Biochemist: The target is a DUF4625 domain-containing protein from Flavobacterium: MKKIVLFLAVAVFAGCSSSDDAAKVELYLTSDGAQRPFFAETTQDVNADGENAILVYADRTGEQLNFDVVVGATGDNVVEHVEFIPNVSEGTVYQINDVFYSNVSVNSDTRLKGVFSGNLSDGTVEKYIECTFDVKKNASN

The starting design is a 73-residue minibinder: MTPKERARRRRAFRRLAFYFRRHYGLEGVSPEELRAMAEAAAERYSLEELRQLYPFPGEAIEALRELRAAVLQ

Here is the predicted structure of the unmutated complex.
């Protein structure tokens, strides 16, 4: 009557082929010396300059980050319209107002990967940020 | 309204909707619904009006619900 208990130990072998597509598409923001992950989604739409772009919307509790990249654009200085809301309950938006670095290394049908860094401003206060992103493109809408 | 201003309003709405949908429980909004809501929002709200919703989650949620209802007819 004790034969049943032995089978639970065998389930561990199911992971022999570990080539996963459960890849977490990730975005990390550093501000005020603290690096933290954001949840991100993308959509394709016309940006503020009338260009067909991948719009990235990212958040974590209490803060938001969004930016866009023209479809297919890669290389330096192609991340546009970076906006950071460090306190959603206040709603103040920090935007590019000066020299800002970016580079996009992947801009395919399914993936957007790159970095950006620089000062953002609300008109009075500046905040230095750094961001790395490697995000999955959502379905076009 | 210019196409550029309309795009700015759609984007401002999407950022607001992205946050409040995730954190304040307006689940099950499809990508198609969200796009239709953004189009409706661009006609109804200025950029400043959208920004002014951030401090008031109850009002932001109600605005999202009203826009969703409008696009469902």
């Amino acid at each position: 009557m004790k034969k049943i208990v032995l089978f639970l130990a065998v389930a561990v072998f199911a992971g022999c082929s570990s080539s996963d597509d459960a890849a977490k598409v990730e975005l990390y923001l550093t501000s005020d010396g603290a690096q933290r992950p954001f949840f991100a989604e993308t959509t394709q739409d016309v940006n503020a300059d009338g260009e067909n772009a991948i719009l990235v919307y990212a958040d974590r509790t209490g803060e938001q980050l969004n930016f866009d990249v023209v479809v297919g654009a890669t290389g330096d200085n192609v991340v546009e319209h970076v906006e950071f809301i460090p306190n959603v309950s206040e709603g103040t938006v920090y935007q590019i107002n000066d020299v800002f670095y970016s580079n996009v290394s992947v801009n395919s049908d399914t993936r957007l990967k790159g970095v950006f860094s620089g000062n953002l401003s609300d008109g009075t206060v500046e905040k230095y940020i750094e961001c790395t992103f490697d995000v999955k493109k959502n379905a076009s809408n | 309204m210019t196409p550029k201003e309309r795009a700015r309003r759609r984007r401002a709405f999407r950022r607001l909707a992205f946050y409040f949908r995730r954190h304040y429980g307006l689940e099950g909004v499809s990508p198609e619904e969200l796009r239709a809501m953004a189009e409706a929002a661009a006609e109804r709200y200025s950029l400043e009006e959208l920004r002014q919703l951030y401090p008031f989650p109850g009002e932001a949620i109600e605005a999202l619900r009203e826009l969703r209802a409008a696009v469902l007819q």

Where do they meet?

Structural biologist: The binder's first helix lies across target strands, where acidic Glu41, Asp45, Asp59 and Glu83 surround Tyr57. Binder arginines pair with those acids, while Phe18, Tyr19 and the third helix's Tyr54 supply aromatic contacts. Every structure and binding outcome here is predicted, not measured.

Biochemist: What does Pro31 to Arg do, in the binder's second helix?

Structural biologist: The proline only grazes target Asn141. The mutant is predicted to bind more tightly and becomes the best design so far. Arg31 forms a salt bridge with target Glu41 and hydrogen bonds with Asn138 and the Thr42 backbone, so its reach and positive charge probably help.

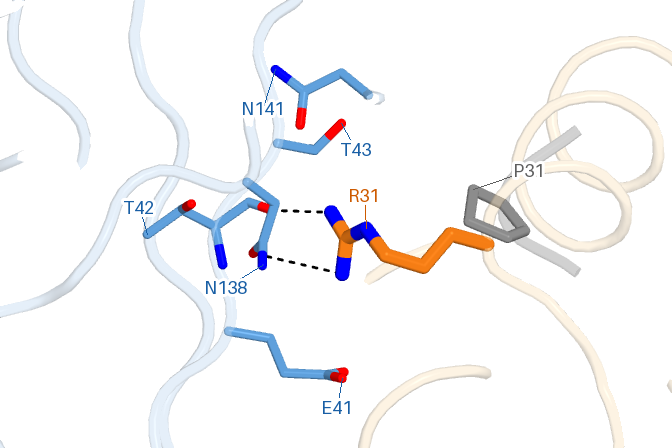
Pro31 to Arg near target Glu41, Thr42 and Asn138, with the old side chain gray, the new one orange and target residues blue. In every panel, a dashed line is a polar contact in that particular model; the text counts only contacts that most of the models share.

Biochemist: On that design, what about Arg11 to Glu, Tyr19 to Trp and Tyr54 to Phe?

Structural biologist: Arg11 pairs with target Glu83, Tyr19 rests on Asp59, Gln64 and Val88, and Tyr54 hydrogen-bonds to Gln64. The modelled interaction gets much weaker, with no reliable pose. Charge repulsion, extra bulk or the missing hydroxyl could each contribute.

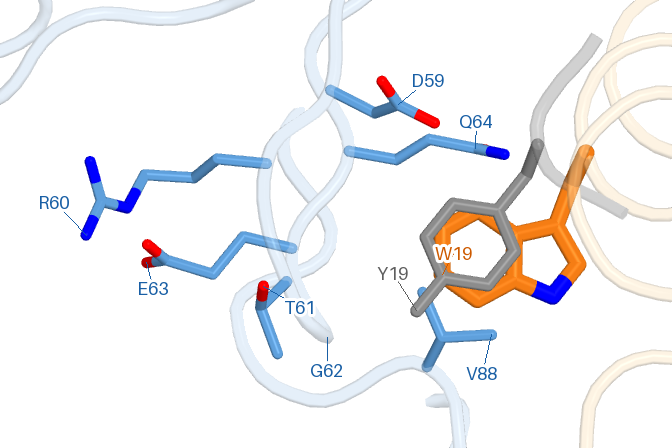
Tyr19 to Trp near target Asp59, Gly62, Gln64 and Val88.

Biochemist: And Arg14 to Val, Arg15 to Glu and Arg22 to Tyr?

Structural biologist: These first-helix arginines pair with target Asp45, Glu83 and Asp59, respectively. Predicted binding is far weaker, and the binder has no clear placement. Stripping positive charge while adding an acid probably suits this acidic surface poorly.

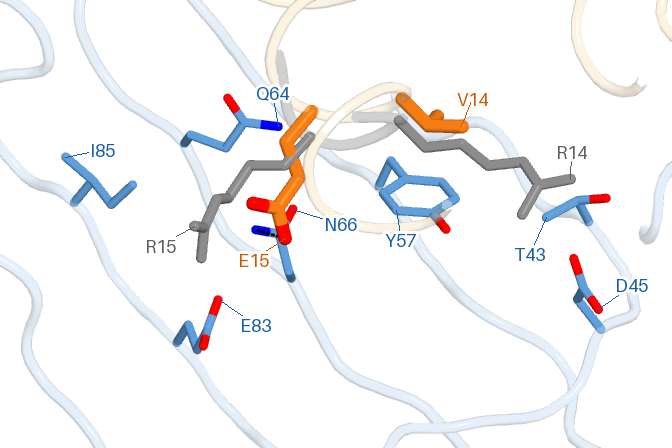
Arg15 to Glu and Arg14 to Val near target Asp45, Tyr57 and Glu83.

Biochemist: What about Arg11 to Gln alone?

Structural biologist: Besides pairing with target Glu83, Arg11 touches Tyr57 and bonds to the His81 backbone. The modelled interaction is about unchanged, and the edit is not kept. Gln11 makes only glancing contact, but binder Arg15 picks up the His81 bond, which may compensate.

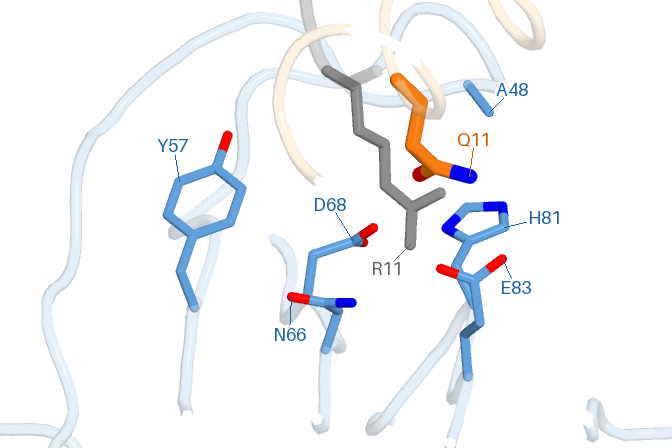
Arg11 to Gln near target Tyr57, His81 and Glu83.

Biochemist: And Arg14 to Ile?

Structural biologist: Arg14 lies against target Thr43 and Tyr57 and pairs with Asp45. This mutant is predicted to bind much more weakly, without a dependable pose. Isoleucine cannot make the salt bridge, which seems to matter with the rest of the binder as it stands.

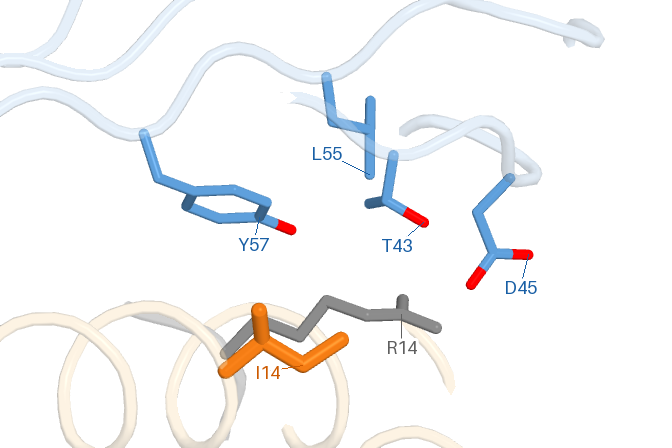
Arg14 to Ile near target Thr43, Asp45 and Tyr57.

Biochemist: How about Arg10 to Lys with Phe18 to Lys?

Structural biologist: Arg10 pairs with target Asp45, and Phe18 sits against Glu41 and Tyr57. The modelled interaction gets far weaker, and the pose is uncertain. Position 10 keeps its charge, so losing the ring is the likelier cause, though the edits are not separated.

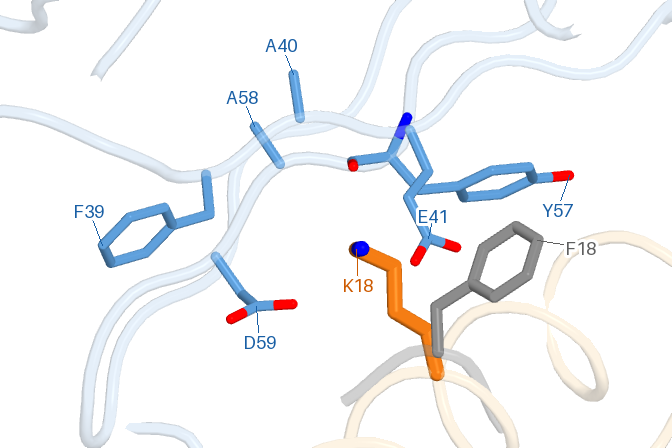
Phe18 to Lys near target Phe39, Glu41 and Tyr57.

Biochemist: What happens with Leu47 to Val?

Structural biologist: Leu47, in the third helix, has no lasting contact with the target. The mutant is predicted to bind more weakly. Valine makes none either, but binder Arg14 loses its bridge to target Asp45. The effect looks indirect, perhaps through helix packing, since valine is smaller and less suited to helices.

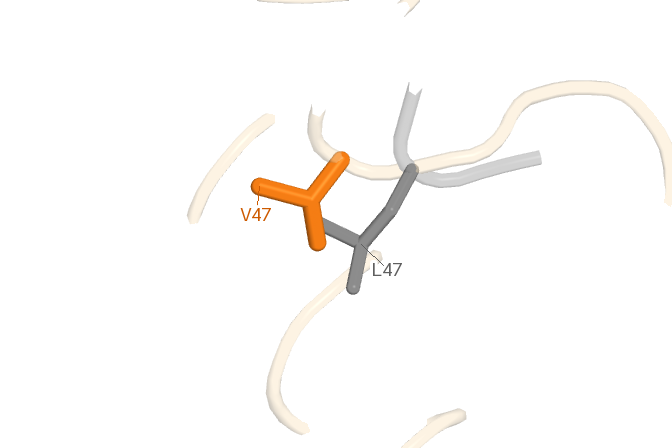
Leu47 to Val, with no target residue close enough to draw.

Biochemist: And Arg21 to Tyr?

Structural biologist: Arg21, on the first helix, forms a salt bridge with target Glu41. Predicted binding is much weaker, and no trustworthy pose emerges. The bridge cannot form, but a bulky ring may also fit badly here, so charge need not be the explanation.

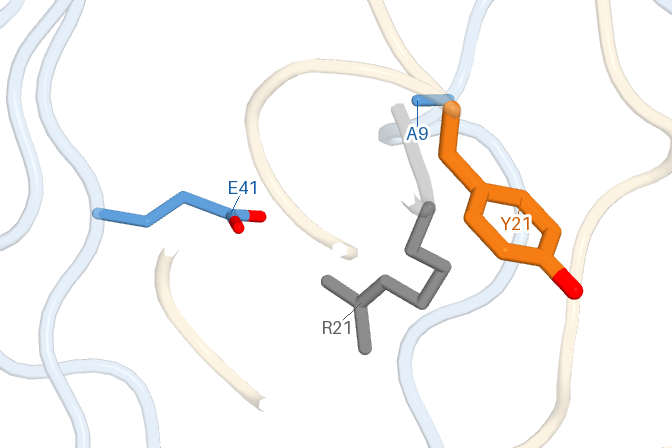
Arg21 to Tyr near target Ala9 and Glu41.

Biochemist: What about Arg8 to Phe with Arg10 to Tyr?

Structural biologist: Arg8 touches target Ala48, while Arg10 pairs with Asp45. The modelled interaction gets much weaker. Phe8 still meets Ala48, and Tyr10 hydrogen-bonds to Asp45. A neutral hydroxyl may be a poor substitute for the charge pair, although either edit could be responsible.

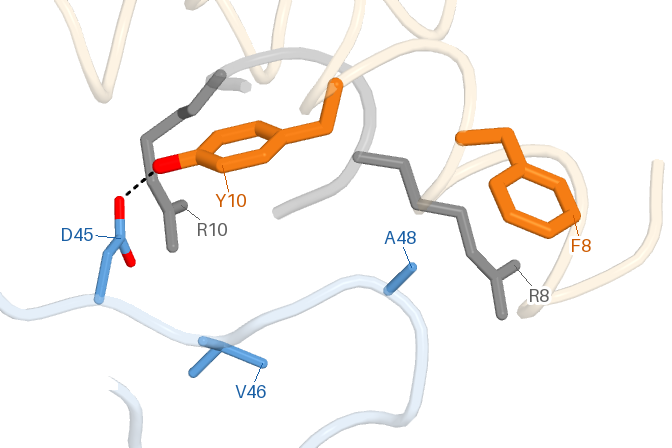
Arg10 to Tyr and Arg8 to Phe near target Asp45, Val46 and Ala48.

Biochemist: Then Arg8 to Leu, Arg11 to Gln and Arg35 to His?

Structural biologist: Arg8 meets target Ala48, Arg11 reaches Glu83, and second-helix Arg35 bonds to the backbones of Gln44 and Asn141. The mutant is predicted to bind far more weakly. Leu8 retains Ala48, Gln11 just brushes the surface, and His35 loses contact. Gln11 alone made little difference, which points to the other edits or the combination.

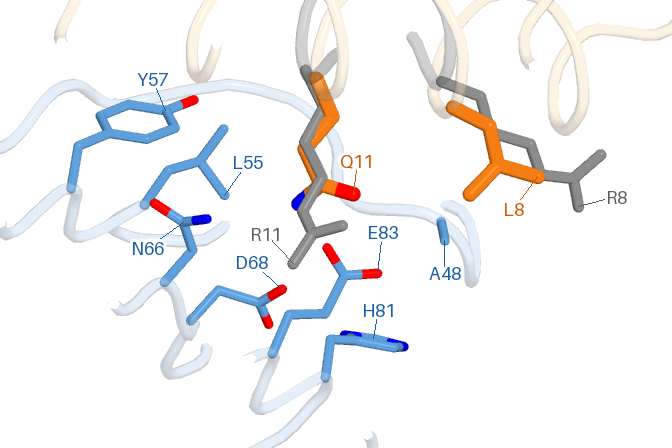
Arg11 to Gln and Arg8 to Leu near target Ala48, Tyr57 and Glu83.

Biochemist: And Phe18 to His, Arg21 to Glu and Arg22 to Met?

Structural biologist: Phe18 lies on target Tyr57 and Glu41, Arg21 pairs with Glu41, and Arg22 touches Phe39 and pairs with Asp59. The modelled interaction gets far weaker. The binder docks differently, with His18 over target Asp59, Gln64 and Val88, Met22 on Gly62, and Glu21 making no lasting contact. Losing ring packing and salt bridges together probably undermines the original pose.

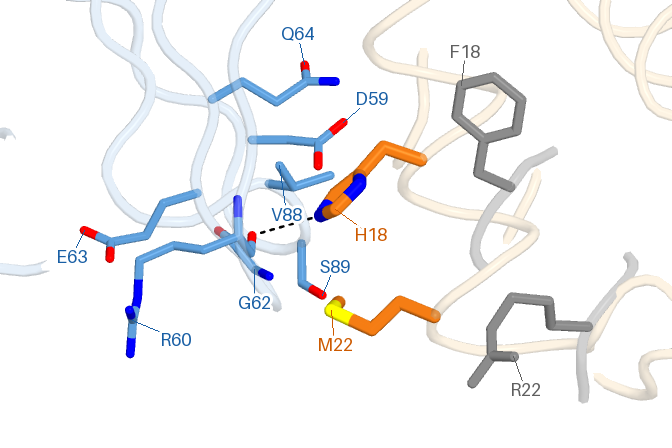
Phe18 to His and Arg22 to Met near target Asp59, Gly62 and Gln64, with the designs superimposed.

Biochemist: What about Phe18 to Leu with Tyr19 to Asn?

Structural biologist: Phe18 covers target Glu41 and Tyr57, while Tyr19 touches Asp59, Gln64 and Val88 and bonds to the Gly62 backbone. Binding is predicted to be much weaker, with no settled pose. The smaller side chains probably cannot replace the rings' broad contact.

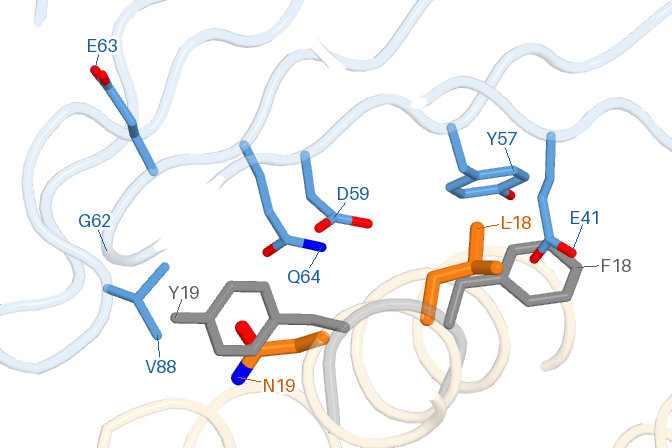
Tyr19 to Asn and Phe18 to Leu near target Tyr57, Gln64 and Val88, with the designs superimposed.

Biochemist: How about Arg21 to His, Arg22 to Ile and Tyr54 to Asn?

Structural biologist: The arginines pair with target Glu41 and Asp59, and Tyr54 contacts Gln64, Ile85 and Val88. The modelled interaction gets much weaker, leaving the placement unresolved. Lost charge pairs and lost aromatic packing are both plausible causes.

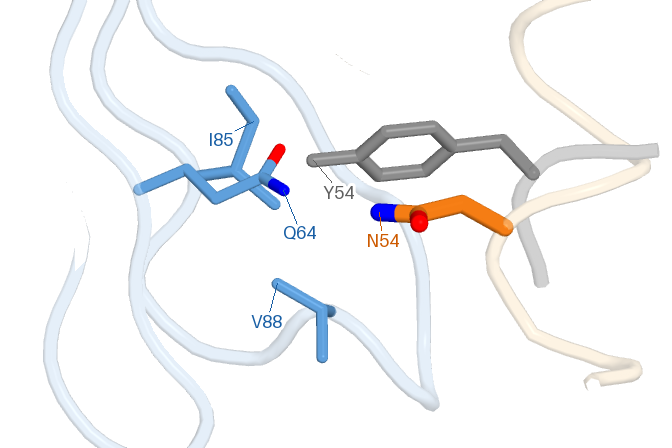
Tyr54 to Asn near target Gln64, Ile85 and Val88.

Biochemist: And Arg21 to Gln, Arg35 to Glu and Glu43 to Asp?

Structural biologist: Arg21 pairs with target Glu41, Arg35 bonds to the Gln44 and Asn141 backbones, and binder Glu43, in the second helix, has no lasting target contact. The mutant is predicted to bind much more tightly and becomes the best design so far. Glu35 hydrogen-bonds to target Thr43, while Gln21 and Asp43 make no persistent contact. Binder Arg11 also gains contacts with target Val46, Asn47 and Leu55. These changes do not readily explain so large a gain, and no single edit can be credited, but the Arg21 bridge is evidently dispensable here.

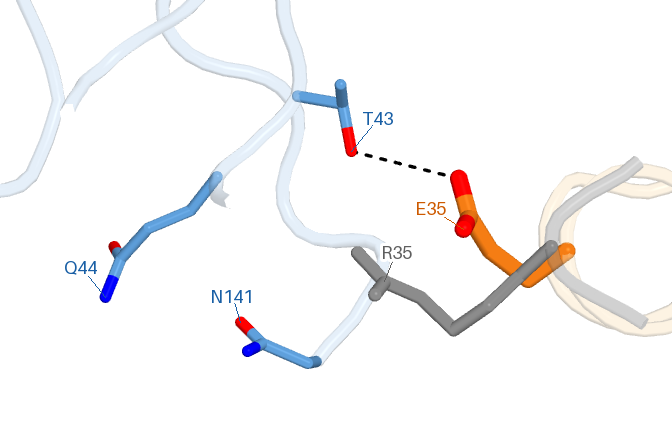
Arg35 to Glu near target Thr43, Gln44 and Asn141.

Biochemist: On that design, what about Arg14 to Ile with Arg15 to Gly?

Structural biologist: Arg14 pairs with target Asp45, Arg15 pairs with Glu83, and both touch Tyr57. The modelled interaction gets stronger, making this the best design so far. The pose shifts: Ile14 rests on target Tyr57, Gly15 keeps the backbone hydrogen bond to Gln64, and binder Arg11 gains contact with Tyr57. Smaller side chains may let the helix settle differently. Ile14 alone was strongly unfavorable in the earlier design, so its effect seems to depend on Gly15, the intervening edits or both.

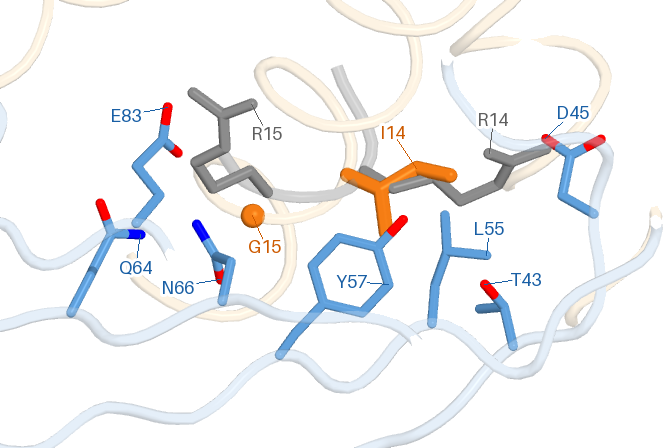
Arg15 to Gly and Arg14 to Ile near target Asp45, Tyr57, Gln64 and Glu83.

Biochemist: From there, what do Phe18 to Arg and Gln21 to Val do?

Structural biologist: Phe18 lies against target Glu41, Thr43 and Tyr57, while Gln21 has no lasting contact. The mutant is predicted to bind far more weakly. Val21 stays off the target. Arg18 pairs with target Glu41 and Asp59, but the pose moves, and binder Arg11 and Arg22 lose their bridges to Glu83 and Glu41. New charge pairs apparently do not replace the ring, though valine may also strain the helix.

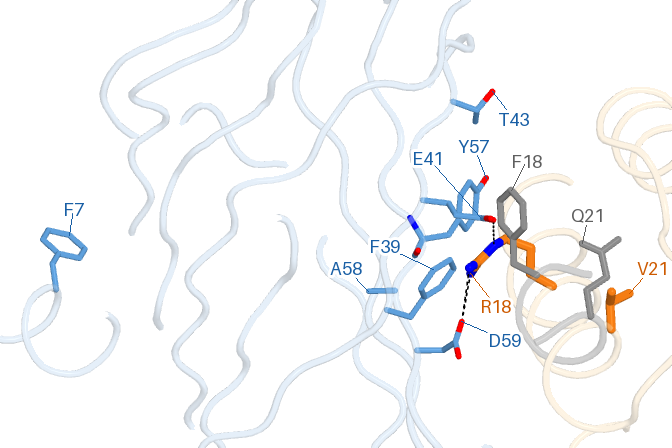
Phe18 to Arg and Gln21 to Val near target Glu41, Tyr57 and Asp59.

Biochemist: And Arg11 to Ile with Phe18 to Lys?

Structural biologist: Arg11 spans target Leu55, Tyr57 and Asn66 and bonds to His81 and Glu83, while Phe18 covers Glu41, Thr43 and Tyr57. The modelled interaction gets much weaker. In a shifted pose, Ile11 touches target Asn47, Ala48 and Leu55, and Lys18 pairs with Glu41, which binder Arg22 no longer does. Either edit could be costly, but every mutant lacking Phe18 fares poorly.

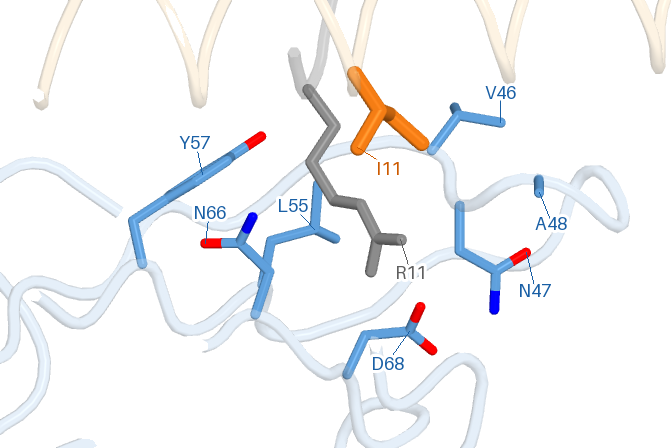
Arg11 to Ile near target Asn47, Ala48, Leu55 and Tyr57.

Biochemist: Which design is best overall?

Structural biologist: The one carrying Arg14 to Ile, Arg15 to Gly, Arg21 to Gln, Pro31 to Arg, Arg35 to Glu and Glu43 to Asp. It has a confidently modelled interface and is predicted to bind much more tightly than the start: MTPKERARRRRAFIGLAFYFQRHYGLEGVSREELEAMAEAAADRYSLEELRQLYPFPGEAIEALRELRAAVLQ

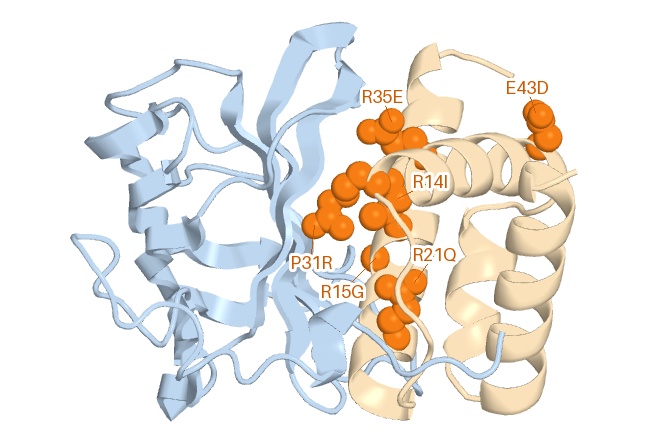
The final complex, with the target pale blue, the binder pale orange and side chains that differ from the start as orange spheres.

Biochemist: So what does this target want from a binder?

Structural biologist: The predictions favor an aromatic center with well-placed positive charges around it. Binder Phe18 covers target Tyr57, while Tyr19 and Tyr54 pack against Gln64 and Val88 and add hydrogen bonds. Binder Arg10, Arg11 and Arg22 meet target Asp45, Glu83, Glu41 and Asp59, and Arg31 reaches Asn138. Of these, only Arg31 has a benefit shown by a single edit, and Arg11 can give way to glutamine in an earlier design.

Not every acid needs a partner: neutral Gln21 and the compact Ile14 and Gly15 suit the final combination. The predictions argue against replacing the central rings, even with salt-bridging residues, putting tyrosine at 21 or acids on the first helix's binding face, and shortening Leu47. They also warn against assuming that an edit behaves the same once its neighbors change.